Student: The target is Coil containing protein: MKHVYKLGGERKTKDGTEYTIEAVDDNKFHLYLANGWVADIGDLNCIEAEYEVVAESGSDHEAELREQIKALGGKPAGRSSIETLEKQLKELQNGSDS

The starting nanobody, numbered sequentially along its chain, is: QVQLVESGGGVVQAGGSLRLSCAASGSSYRIFLWAWYRQAPGNVRRLVAAIMASSDEGNYEDSVRGRFTISRDNAENTVSLQMNSLKPEDTAIYYCNVRLTGLIPRRLYRSWGQGTQVTVSS

Predicted complex (target, then binder):
């Protein structure tokens, strides 16, 4: 038996993240991982992405986001996720609307 | 970035065998899970088999258990699917898929191959 975790459910981490845990047979464990479950509870907050959708190297993507934010007069968040940086850039790009 | 190339598809009679292969290329990533999916005409893409890069044993959906064998070769950066006792209902486009980590902390990625056609005639 192995344990797998996913976001959502009745359990909470110390940080308040809600999750589900399942005990699964060893002969199904890899299928759960393929379907988006994680084997380590610490990985629940990892951002899932389609590599073909993200296009380029991850380090290049973060660096590009930070440079674009700076070019629009913003201050890129220091220890932010890529999602946070993308949100910040989108708001700056739409700033003329407000 | 990673590029996946599938091969080994084709046309085969029911009861026959095929071996699919998928090679991953590129750098600056670590694959931790290999999978094969398939998509029959008019249906959604469905998981067939999966194997961790750290394991010698694969896991299988019930419909293929005992007939298909997934294996991986970390030195060659490949995954294979040996398909025996093929049935007409196995006809589909077969896709290689990987879960991997890259350079961005706390990001998990998926990448897909282009697919290879498998046709099983009755």

Tutor: All structures here are predicted, and every effect on binding is a computational judgment of the modelled interface, not a measurement.

Student: The first design combines G58V and R99Y. What happens?

Tutor: Binder Gly58, in CDR2, grazes target His30. Arg99, in CDR3, hydrogen-bonds to the backbone of target Leu33 and Trp37 and forms a salt bridge with Glu48. The pair is predicted to be very harmful, leaving no reliable pose. Tyrosine probably cannot replace arginine's charge and multiple hydrogen-bond donors, but valine may also contribute. The starting sequence remains the current lead.

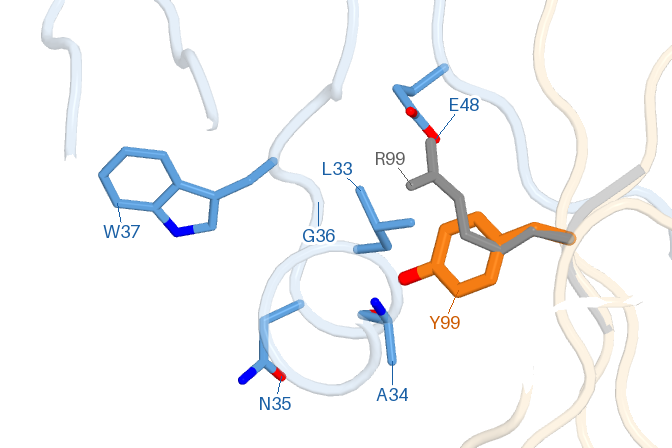
R99Y on the earlier pose near target Leu33, Trp37 and Glu48, with the old side chain gray, the new one orange and target residues blue. These views use one predicted model apiece and draw its polar contacts as dashes; only those that persist from model to model count as bonds in the text.

Student: What about L103E?

Tutor: Binder Leu103, in CDR3, has no lasting contact with the target. Computed binding goes up, and this becomes the current lead. Glu103 has no lasting contact either, and binder Arg106 loses a backbone hydrogen bond to target Ile47, so the contacts don't explain the gain.

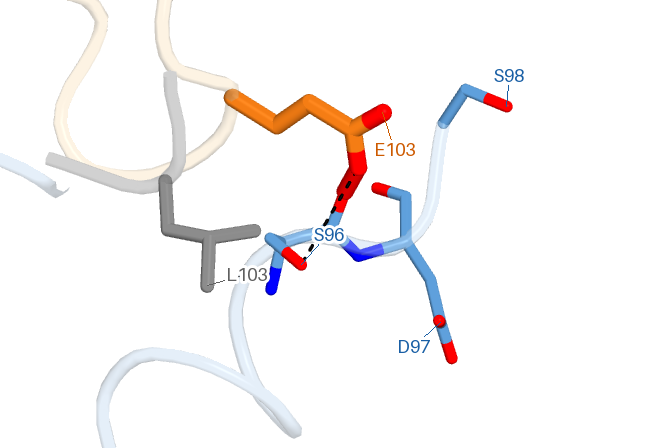
L103E with target Ser96, Asp97 and Ser98.

Student: How do I104Y, L108I and Y109R fare together?

Tutor: All are in CDR3. Ile104 makes no stable contact. Leu108 rests against target Cys46 and Glu48 and pairs backbones with Ala49, which Tyr109 also touches. The combination is predicted to be helpful, and all three are carried forward.

The pose shifts. Ile108 packs against target Asp43 and Cys46 and pairs backbones with Cys46 and Glu48, while Tyr104 stays unengaged. Arg109 forms a salt bridge with Glu48 as binder Arg99 and Arg110 lose theirs, and Arg110 also loses its backbone bond to target Ala49. The new alignment may suit this acidic stretch better, but no single mutation can take the credit.

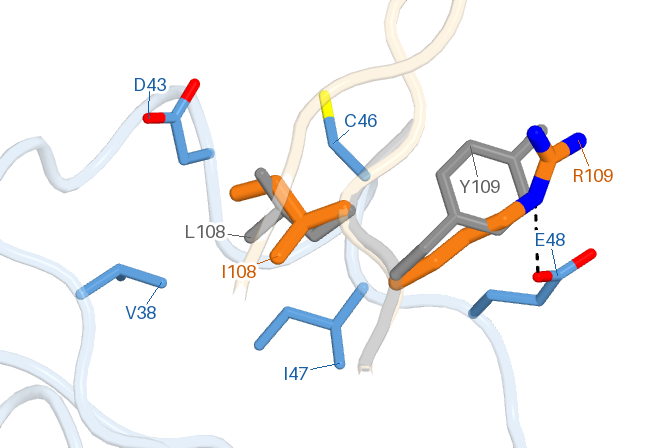
L108I and Y109R with target Asp43, Cys46, Ile47 and Glu48.

Student: And R99N on its own?

Tutor: In the current lead, Arg99 bonds to the backbone of target Leu33 and Trp37 and lies against Gly36. Computed binding goes down, so arginine stays. In a shifted pose, Asn99 keeps the Leu33 bond and gains a hydrogen bond and packing with target Tyr51, but loses Trp37 and Gly36. Arginine's longer reach and forked tip probably let it hold both backbone sites at once.

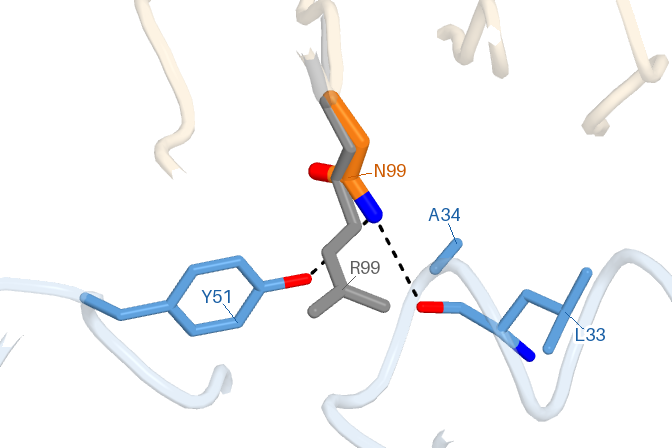
R99N with target Leu33, Ala34 and Tyr51.

Student: What comes of L33Y, G58Y and R107I?

Tutor: The binder's Leu33, in CDR1, sits against the target's Leu33 and Ala34. Gly58 brushes target His30, and Arg107 brushes Cys46 and Glu48. Computed binding falls sharply, with no dependable pose, and the design is dropped. Two added rings could crowd the target helix, and a positive charge disappears near Glu48, but these effects cannot be separated.

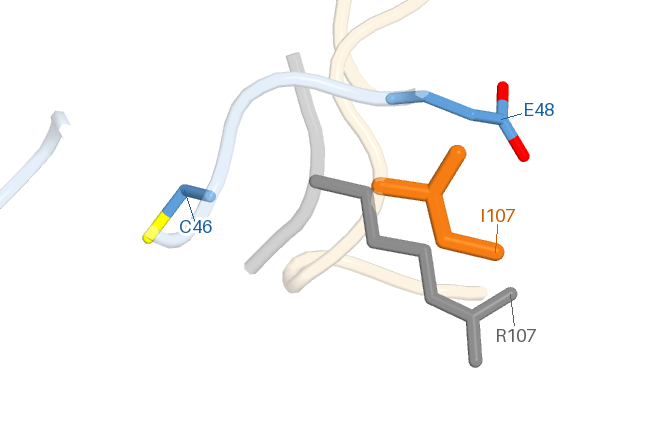
R107I on the earlier pose near target Cys46 and Glu48.

Student: What does S55Y do?

Tutor: Binder Ser55, in CDR2, only just reaches target His30. The mutation is predicted to be harmless but brings no gain, so the current lead stands. Tyr55 does pack against His30. This position probably lies at the rim, where a ring fits without adding much.

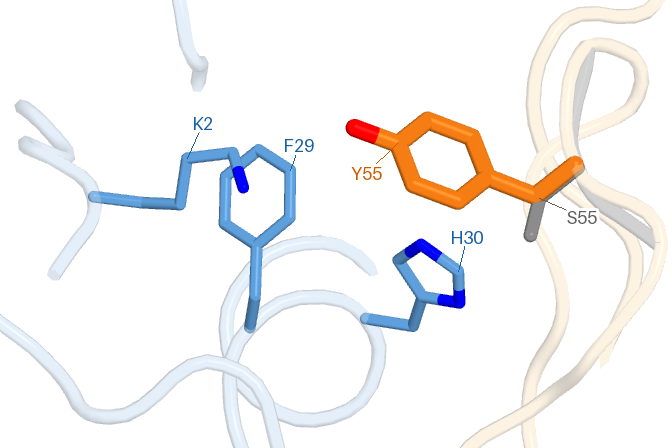
S55Y with target Lys2, Phe29 and His30.

Student: Suppose S55R is paired with R99D.

Tutor: Ser55 has that faint His30 contact, and Arg99 holds the target backbone at Leu33 and Trp37. This design is predicted to be severely harmful and is set aside, with no credible pose emerging. Aspartate is short, negative and unable to donate hydrogen bonds to backbone carbonyls. That makes it the likelier cause, given the asparagine result, though S55R is not tested alone.

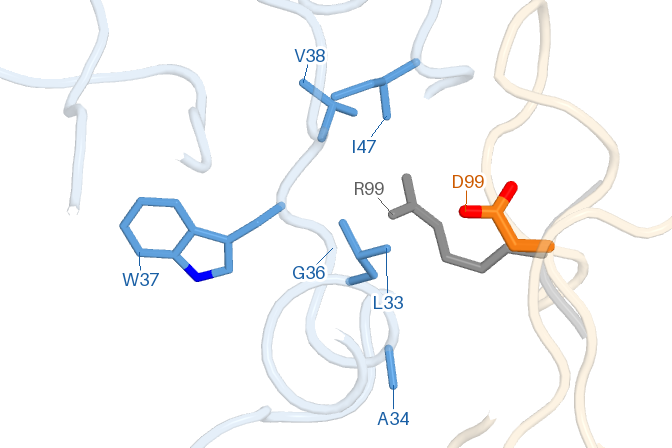
R99D on the earlier pose near target Leu33, Gly36 and Trp37.

Student: How about D56E with G102S?

Tutor: Neither Asp56 in CDR2 nor Gly102 in CDR3 touches the target consistently. Computed binding rises, making this the current lead. The new residues also lack consistent contacts, but binder Arg110 now packs against target Tyr51 and Val54, and binder Trp112 against Val54. The effect may be indirect, perhaps through loop shape, since serine is less flexible than glycine.

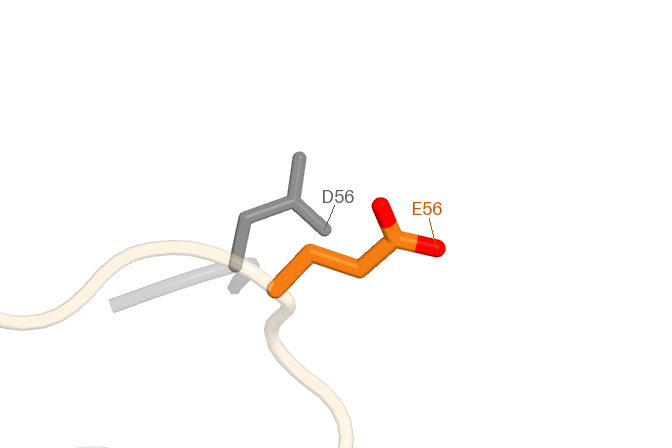
D56E, with no target residue close enough to be drawn.

Student: What if E56D puts the aspartate back?

Tutor: Glu56 has no regular partner on the target. Computed binding is essentially unchanged, and the current lead keeps Glu56. Asp56 has no partner either, and the Arg110 and Trp112 packing just described disappears. This suggests that G102S matters more to the previous gain than D56E, and that the extra packing doesn't account for it.

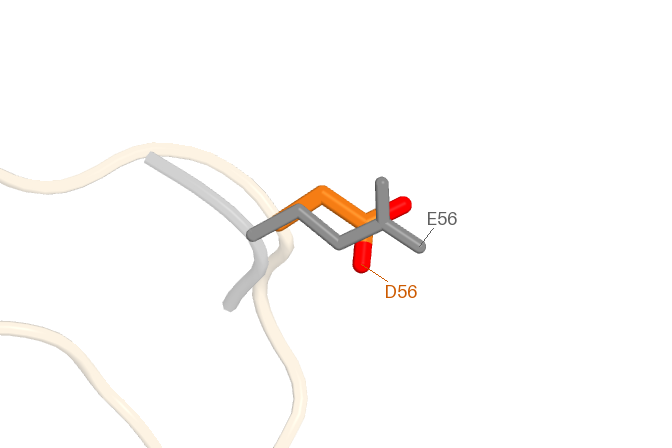
E56D, with no target residue near enough to show.

Student: Where do L33F, E57H and N59K take the design?

Tutor: Binder Leu33 packs against target His30, Leu33 and Ala34, and Glu57 skims His30. Asn59, in CDR2, hydrogen-bonds to the backbone of target Asp26, Asn27, Phe29 and His30, and nestles against residues from Asn27 to Leu31. The trio is predicted to be very harmful and is not kept, as no trustworthy pose appears. Lysine probably cannot reproduce the compact amide's bonding where the target's loop enters a helix, although the other mutations may share the blame.

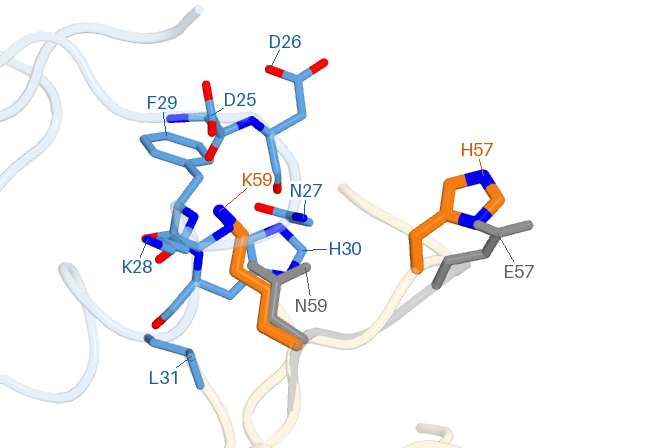
N59K and E57H on the earlier pose near target Asp26, Asn27, Phe29 and His30.

Student: And A50V, N59Q and R106D?

Tutor: Ala50, in CDR2, touches target His30, and Asn59 makes its backbone network. Arg106, in CDR3, forms a salt bridge with target Asp43 and leans on Cys46. Computed binding drops steeply, so the current lead is retained.

The nanobody adopts a different pose. Val50 touches target His30 and Leu33, Gln59 packs against Phe29 and His30 without the hydrogen bonds, and Asp106 has no steady contact. Glutamine may be one carbon too long for the network, and aspartate would be expected to repel Asp43. Any of the three could contribute.

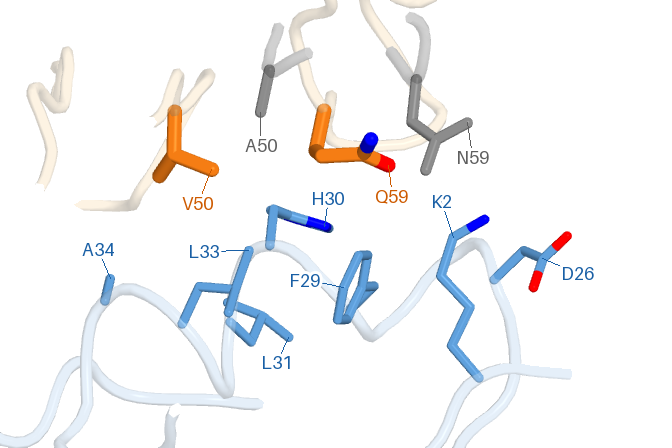
N59Q and A50V with target Asp26, Phe29, His30 and Leu33.

Student: What is the effect of R110G?

Tutor: Arg110, in CDR3, hydrogen-bonds to the backbone of target Ala34 and packs against Tyr51 and Val54. The mutation is predicted to be harmful and is discarded. Gly110 only grazes target Glu50 and Tyr51. Binder Arg99 picks up packing with Tyr51, and Arg109 a salt bridge with Glu50, but these apparently don't compensate. Losing the Ala34 bond and loosening the loop are plausible causes.

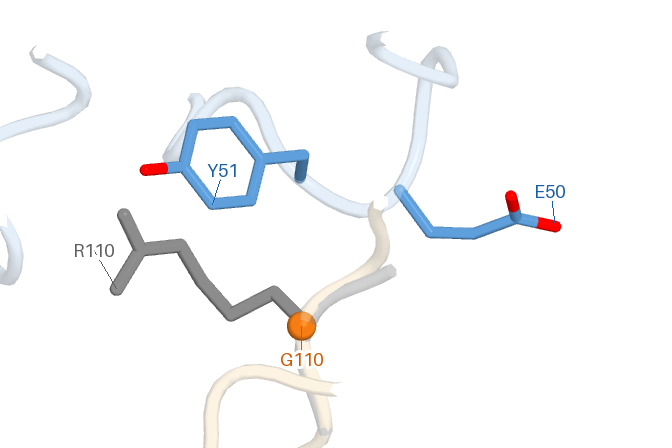
R110G with target Glu50 and Tyr51.

Student: How does a design with L33F, A35E and I108G do?

Tutor: Binder Leu33 lies on the target helix, and Ala35, also in CDR1, lightly touches target Ala34. Ile108 packs against target Asp43, Cys46 and Ile47 and pairs backbones with Cys46 and Glu48. Computed binding goes down a long way, no convincing pose is found, and the current lead stays. Glycine removes the packing and may destabilize the pairing, while glutamate puts a charge beside a nonpolar patch. Every design with a ring at binder position 33 fares badly, but always alongside other mutations.

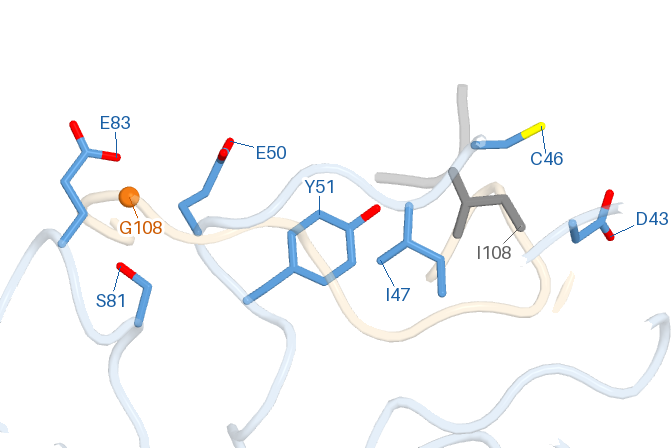
I108G on the earlier pose near target Asp43, Cys46 and Ile47.

Student: What about G58Y, R99Y and R106K?

Tutor: Gly58 is just within reach of target His30, Arg99 bonds to the Leu33 and Trp37 backbone, and Arg106 pairs with Asp43. The set is predicted to be strongly harmful, yields no reliable pose and is rejected. Lysine preserves the charge at 106, so suspicion falls more on the tyrosines. Positions 58 and 99 also change together in the first design, leaving their shares unresolved.

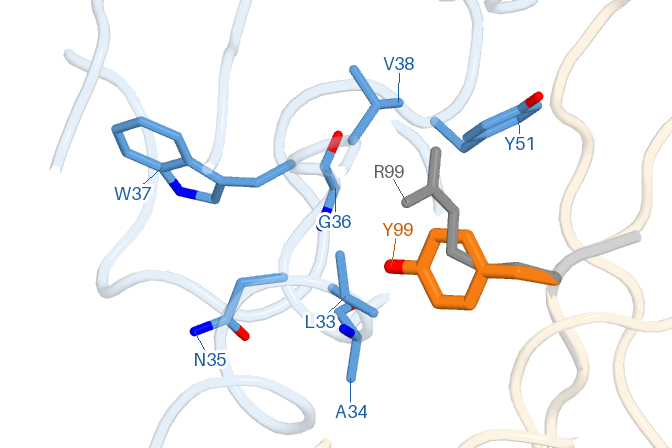
R99Y on the earlier pose near target Leu33, Gly36 and Trp37.

Student: Does S55Y behave differently in the current lead?

Tutor: Ser55 still makes only glancing contact with target His30. Computed binding again holds about level, and serine stays. Tyr55 packs against His30 and the pose shifts. Binder Arg110 trades target Tyr51 and Val54 for packing and a salt bridge with Glu50, and Trp112 leaves Val54. That edge of the interface seems able to rearrange at little cost.

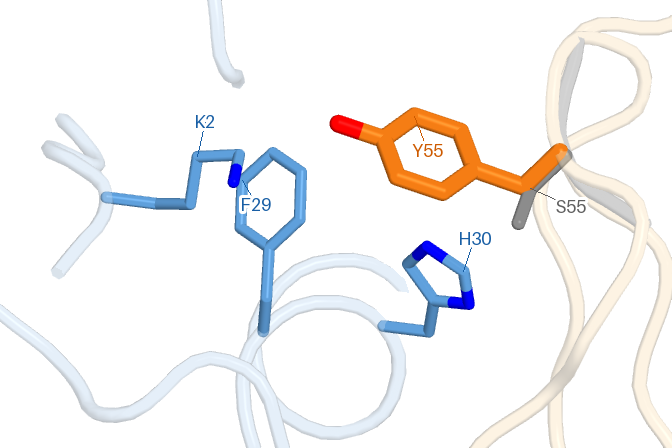
S55Y beside target Lys2, Phe29 and His30.

Student: And R109S?

Tutor: Binder Arg109 packs against target Glu48 and Tyr51 and forms a salt bridge with Glu48. The mutation is predicted to be harmless, without improving on the current lead, so it is not adopted. Ser109 retains only the Glu48 packing, and binder Arg110 and Trp112 lose Val54. The salt bridge therefore looks dispensable, perhaps because water competes for the charges.

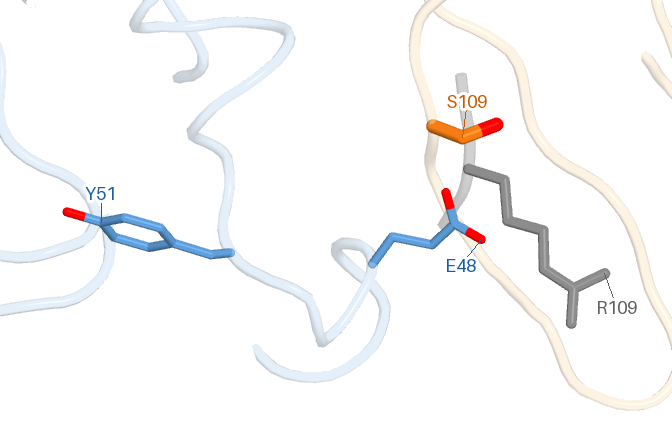
R109S with target Glu48 and Tyr51.

Student: Which design comes out best overall?

Tutor: The one carrying D56E, G102S, L103E, I104Y, L108I and Y109R. Its computed binding is far above the start's, and its interface is confidently predicted. Its sequence is: QVQLVESGGGVVQAGGSLRLSCAASGSSYRIFLWAWYRQAPGNVRRLVAAIMASSEEGNYEDSVRGRFTISRDNAENTVSLQMNSLKPEDTAIYYCNVRLTSEYPRRIRRSWGQGTQVTVSS

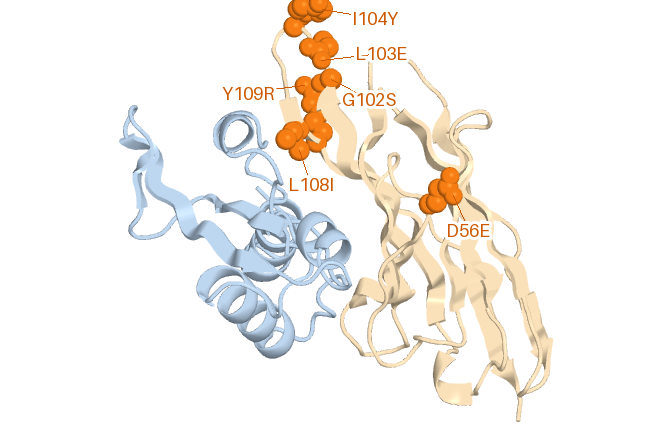
The final complex, with the target pale blue, the binder pale orange and side chains that differ from the start as orange spheres.

Student: So what does this target want from a binder?

Tutor: The predictions favor side chains that hydrogen-bond to its backbone. The clearest cases are binder Arg99, reaching target Leu33 and Trp37, and Arg110, reaching Ala34, since replacing either alone lowers computed binding. Asn59's compact amide also appears important, though it only changes in combinations.

Around the target helix from Phe29 to Ala34, the favored design keeps nonpolar Leu33, Leu47, Ala50 and Met52, with Tyr37 bonding to the Ala34 backbone. Along the acidic stretch, it uses Ile108 for packing and backbone pairing, and a positive Arg106 opposite target Asp43. Positions 55, 56 and 109 tolerate the substitutions tried, while Ser102 and Glu103 appear to help indirectly.

The predictions argue against giving up arginine at 99 or 110. Less certainly, because the evidence comes from combined mutations, they disfavor bulk at 33 or 58, longer side chains at 59, acids at 35 or 106, and glycine at 108.